Designing a minibinder against an archaeal PadR family regulator

The target is an archaeal transcriptional regulator of the PadR family, a group of DNA-binding proteins. Its binding site is mostly helical and mixes nonpolar side chains with charged ones, many of them basic. The binder is a 93-residue protein with three helices, the second and third of which make most of the contacts. All structures and outcomes here come from computer prediction rather than measurement, and real binding may differ.

Target sequence: MSNSDRIGRVQEGLTPSDRISSYRGHLKMALLRCLMERDMHGLEMINRMEEITSGDWRPSPGSVYPQLQEFERKGLIRRVGTSGRPVNFTLTGKGKRTFKTLRERMNNYMVFIRWITGQ

Starting binder: MSERARRRLRAEFERIVADYDRAFQRVIDLGLGSPEEWETLHYSVFLAYDFVVLAFEDPDATEADLERELAALERQRNIFRRVVERKERERRR

Each variant is built on the incumbent, the best design so far, and compared with it. Mutated residues always belong to the binder, and the partners they touch belong to the target.

We begin with R68E in helix 3, where the arginine forms a salt bridge with target E70. Predicted binding is essentially unchanged, so the starting design remains the incumbent. The glutamate sits near the like charge of E70 but pairs with R73, apparently trading one bridge for another.

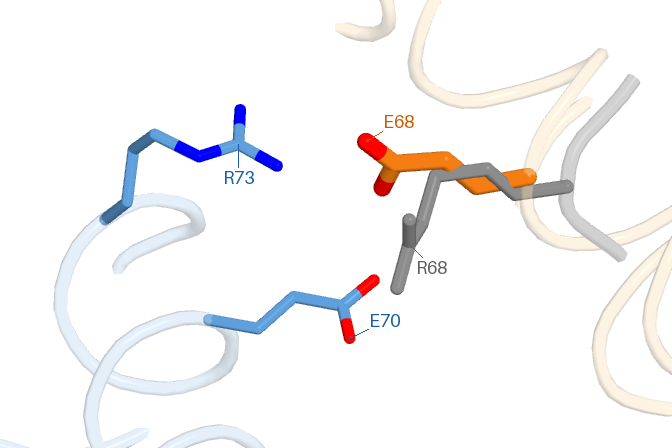
R68E beside target E70 and R73, with the old side chain in gray, the new one in orange and target residues in blue. These views use one predicted model apiece and draw its polar contacts as dashes; the discussion ignores those that don't recur across predictions.

The second variant combines F46H and R75E. In helix 2, F46 rests against target R105, M106 and Y109, while R75 in helix 3 has no stable partner. The modelled interface improves, and both mutations are kept. H46 still meets M106 and Y109, and E75 forms a salt bridge with R24. Replacing a positive charge with a negative one near an arginine plausibly helps, though the mutations are not tested separately.

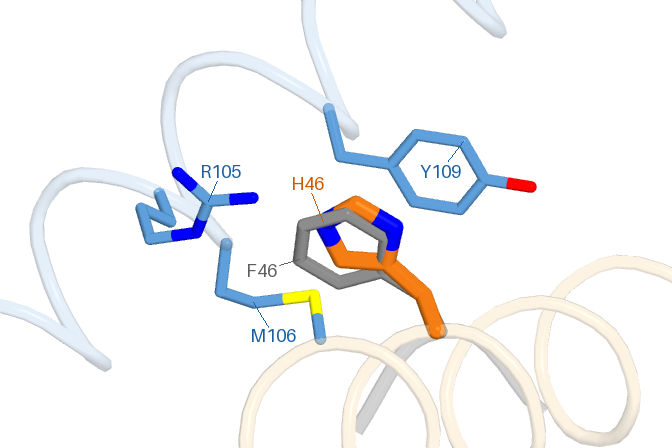
F46H with target R105, M106 and Y109.

Next come H42A, D50N and F51W, all in helix 2. H42 touches target Y109, D50 makes a salt bridge with R105, and F51 lies against K28 and L102. Predicted binding is stronger, and this variant becomes the incumbent. A42 stays against Y109, N50 hydrogen-bonds to R105, and W51 extends its reach to L32, F71 and T98. The larger ring may fill this mostly nonpolar pocket better, but the credit belongs to the group.

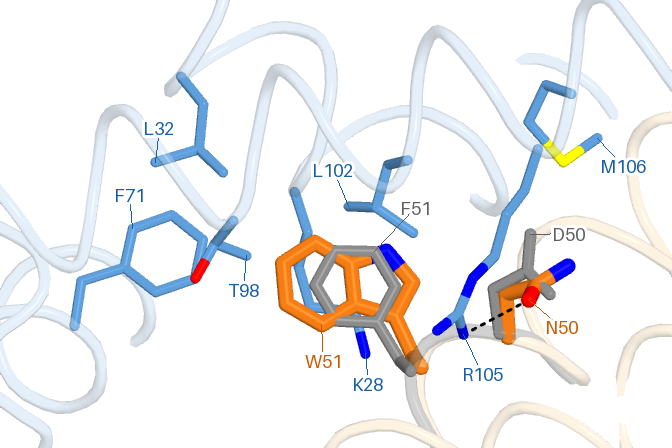
F51W and D50N among target K28, L32, F71, T98, L102, R105 and M106.

D65K and E69M alter helix 3. D65 pairs with target R73, touches K74 and lies near the like-charged E70, while E69 bridges to K28 and K74. By the model, this variant is far less likely to bind, and it is discarded. No reliable placement is found, so its contacts cannot be read. Losing two acids and adding a lysine beside a largely basic patch is a likely cause.

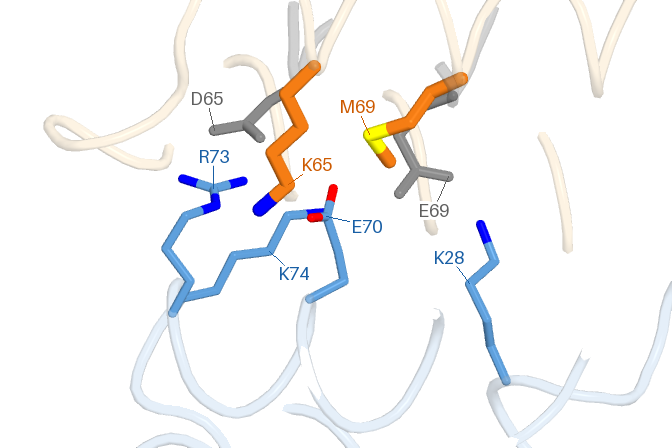
D65K and E69M, overlaid on the incumbent's pose, near target K28, E70, R73 and K74.

D58W changes a loop residue that forms a salt bridge with target K94. The mutation is predicted to be tolerated, without displacing the incumbent. Tryptophan lies against L76 and K94, and this packing may offset the lost charge pair.

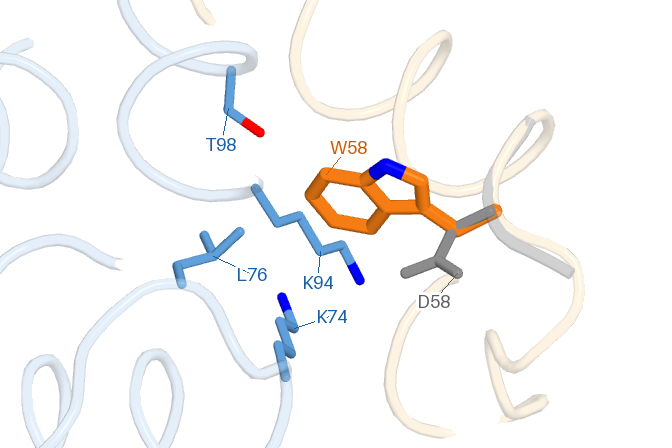
D58W with target K74, L76, K94 and T98.

In the variant with N50H and D65Q, the old residues are the asparagine hydrogen-bonded to target R105 and the aspartate paired with R73. The modelled interaction gets weaker, and neither mutation is kept. H50 touches R105 without the hydrogen bond, and Q65 touches K74 but has no salt bridge. Either loss could be responsible.

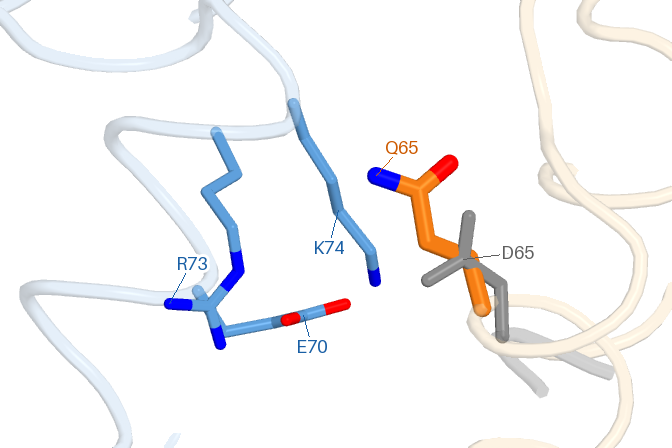
D65Q near target E70, R73 and K74.

D58E returns to the loop aspartate that pairs with target K94. Predicted binding holds steady, and the incumbent stays. The longer acid makes the same bridge. Together with D58W, this suggests a permissive position.

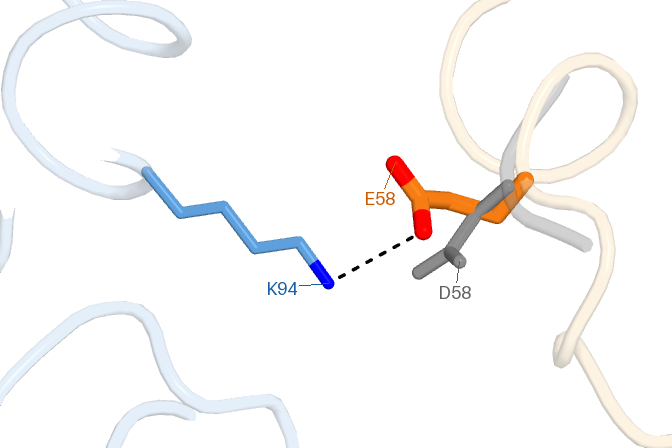
D58E and target K94.

Near the start of helix 2, E36L replaces a glutamate that only grazes target Q119. The modelled interface is about as good as before, and the mutation is not adopted. Leucine finds no lasting partner, so little seems to be lost or gained.

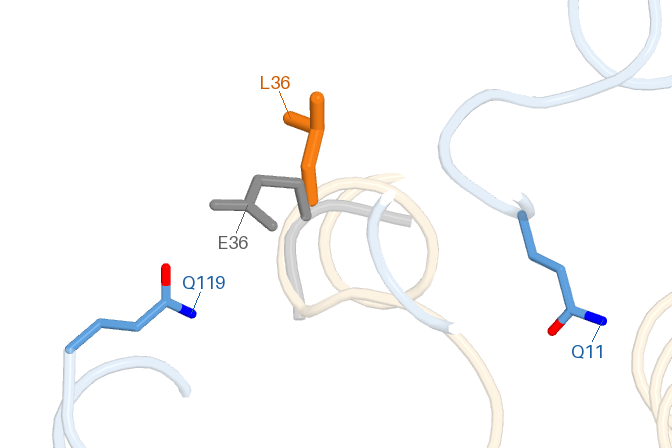
E36L near target Q11 and Q119.

E37D and S44H also lie in helix 2, where E37 rests on target G13 and S44 hydrogen-bonds to S22. The pair is predicted to be damaging and is dropped. The shorter D37 merely brushes E12, G13 and L14. H44 hydrogen-bonds to H26 and the backbone of S22, but elsewhere binder E39 loses a bridge to R114 and binder A42 leaves Y109. The bulkier histidine may shift the helix, so new hydrogen bonds need not mean a better fit.

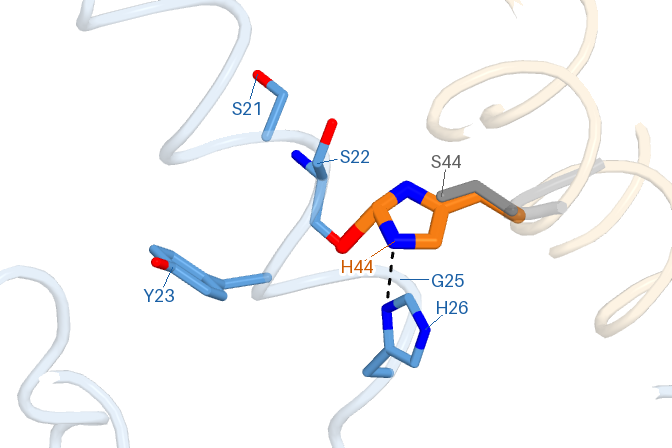
S44H with target S21, S22, Y23, G25 and H26.

Now consider S44N, W51E and E57W together. S44 hydrogen-bonds to target S22, W51 occupies the pocket around L32, F71 and L102, and E57 pairs with R105. Predicted binding is much weaker, and the incumbent stands. The model cannot position this variant with confidence. Putting a charge into a mostly nonpolar pocket is a natural suspect, although the other mutations may contribute.

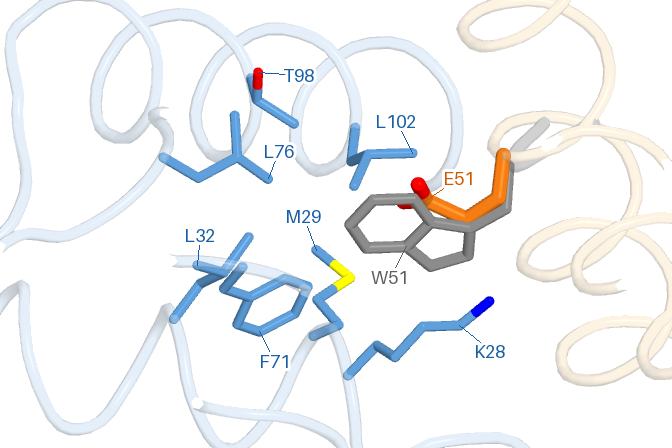
W51E, overlaid on the incumbent's pose, among target K28, M29, L32, F71, L76, T98 and L102.

Another variant carries E39F, E57L and K87E. E39 touches target M110 and bridges to R114, E57 bridges to R105, and K87 in helix 3 skims G13. The modelled interaction hardly changes, so none is carried forward. F39 keeps the M110 contact, while L57 and E87 only brush R105 and V10, respectively. Both bridges seem dispensable here, or else are offset by new contacts, such as a hydrogen bond from binder R86 to the backbone of G13.

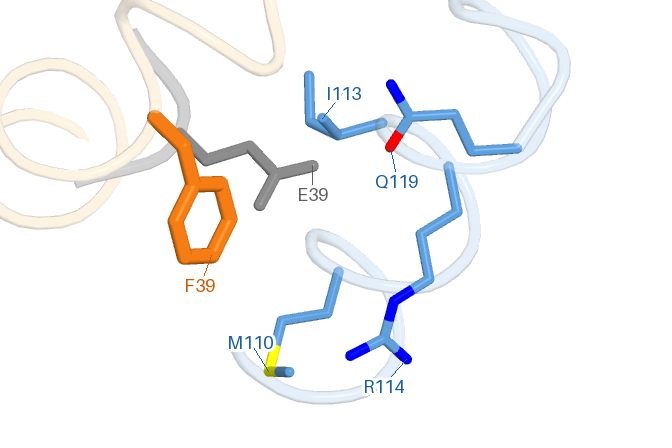
E39F with target M110, I113, R114 and Q119.

T40F replaces a helix 2 threonine that lies against target L14. This mutation is predicted to be advantageous and enters the incumbent. The phenyl ring nestles among V10, L14, R19, S22 and Y23, and binder E36 gains a salt bridge with R9. Because it is a single mutation, the gain can be assigned to it; the ring probably fills space that threonine leaves empty.

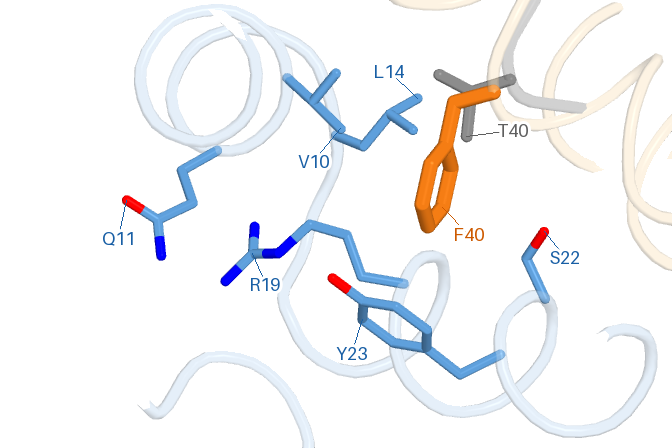
T40F among target V10, Q11, L14, R19, S22 and Y23.

R82H and V83H are neighbours in helix 3, where R82 lightly touches target S21 and V83 sits against D18. The modelled interface deteriorates, and both are set aside. H82 hydrogen-bonds to D18 and H83 meets L14, but binder F40 loses Y23 and binder S44 loses a hydrogen bond to the backbone of S22. The new contacts may come at the expense of helix 2.

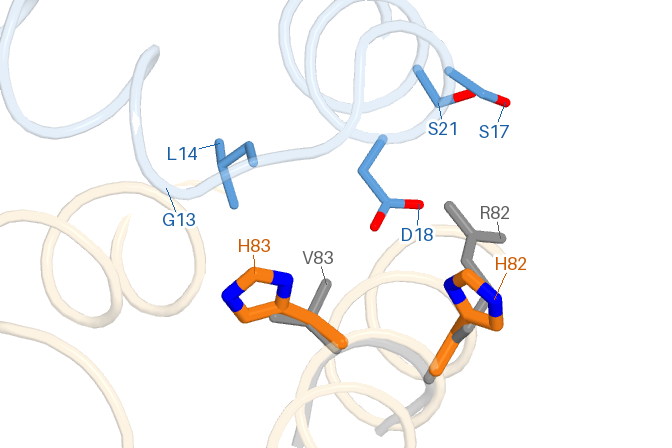
V83H and R82H near target G13, L14, S17, D18 and S21.

In helix 1, Y20M replaces a tyrosine in faint contact with target Y109. The variant is about as likely to bind, by the model, and the incumbent is retained. Methionine has no consistent partner, which fits a peripheral position.

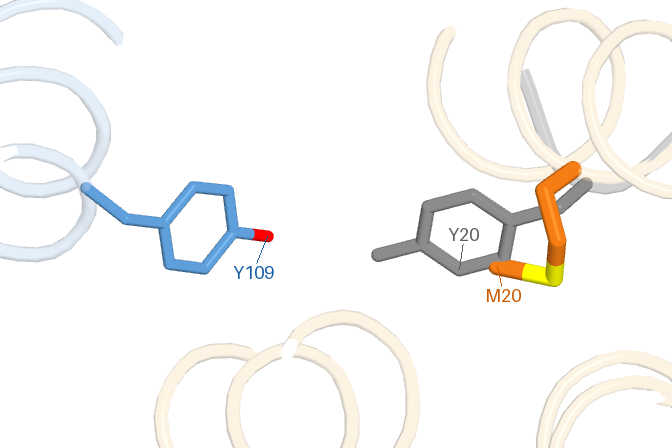
Y20M and target Y109.

P35Y, Q76E and R86V change a loop and helix 3. P35 touches target Q119, Q76 lies on G25 and hydrogen-bonds to the backbone of S21, and R86 pairs with D18. Predicted binding is weaker, so all three are left behind. Y35 reaches I113 and T117, but E76 loses the hydrogen bond and V86 has no steady partner. A charged glutamate cannot donate to a backbone carbonyl as glutamine can, and the lost polar contacts may outweigh the added packing.

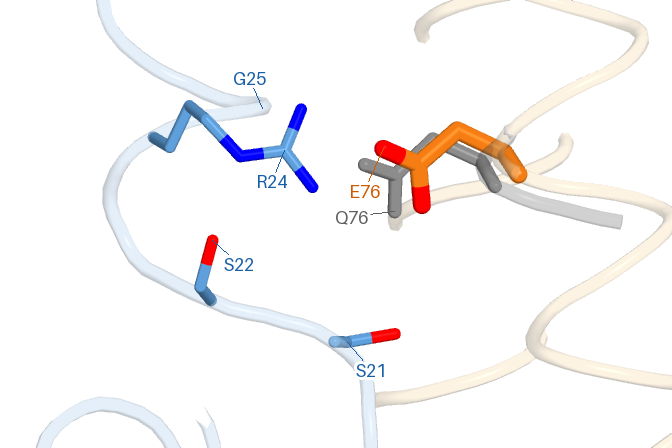
Q76E with target S21, S22, R24 and G25.

E75W replaces the helix 3 glutamate paired with target R24. The modelled interaction gets weaker, and the glutamate stays. Tryptophan only grazes S21 and R24, and the bridge between binder E36 and R9 also disappears. Since an arginine at binder position 75 has no stable partner either, the negative charge appears to be what suits this spot.

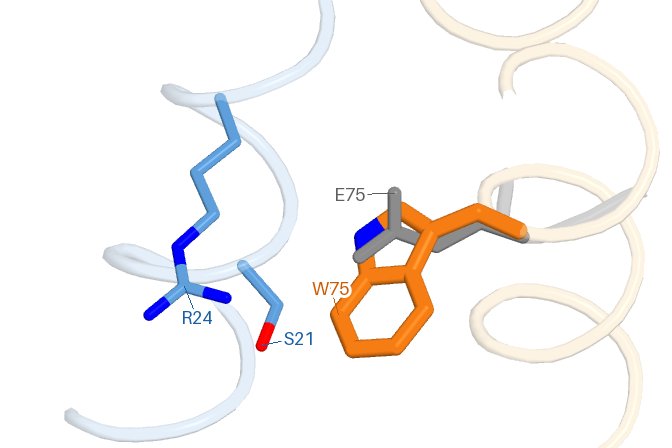
E75W near target S21 and R24.

The best design overall carries T40F, H42A, F46H, D50N, F51W and R75E. Its predicted binding is much stronger than that of the starting binder, and the model is confident in its interface.

Final binder: MSERARRRLRAEFERIVADYDRAFQRVIDLGLGSPEEWEFLAYSVHLAYNWVVLAFEDPDATEADLERELAALEEQRNIFRRVVERKERERRR

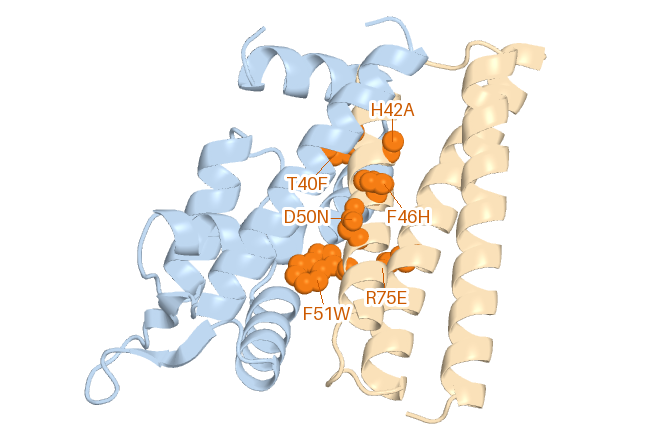
The final complex, with the target in pale blue, the binder in pale orange and side chains that differ from the start as orange spheres.

For this target, the predictions favor a helix 2 with large aromatic side chains at two places: binder F40 among target V10, L14 and Y23, and binder W51 against target L32, F71 and L102. Between them, binder Y43, H46 and L47 cover the surface around target M106. The favored designs have a small hydrogen-bonding residue at binder position 44, facing target S22, and an asparagine at 50, against target R105. On helix 3, the model favors an acid at 75 for target R24 and, on the less direct evidence of combined mutations, acids at 65 and 69 by the basic patch, glutamine at 76 and arginine at 86.

The predictions argue against tryptophan at binder position 75 and, more tentatively, against a charge at 51, a bulkier residue at 44, histidines at 82 and 83, and stripping the acids from 65 and 69. Binder positions 20, 36, 58 and 68 accept the substitutions tried with little predicted effect, so a salt bridge in a modelled structure is not always one the design depends on.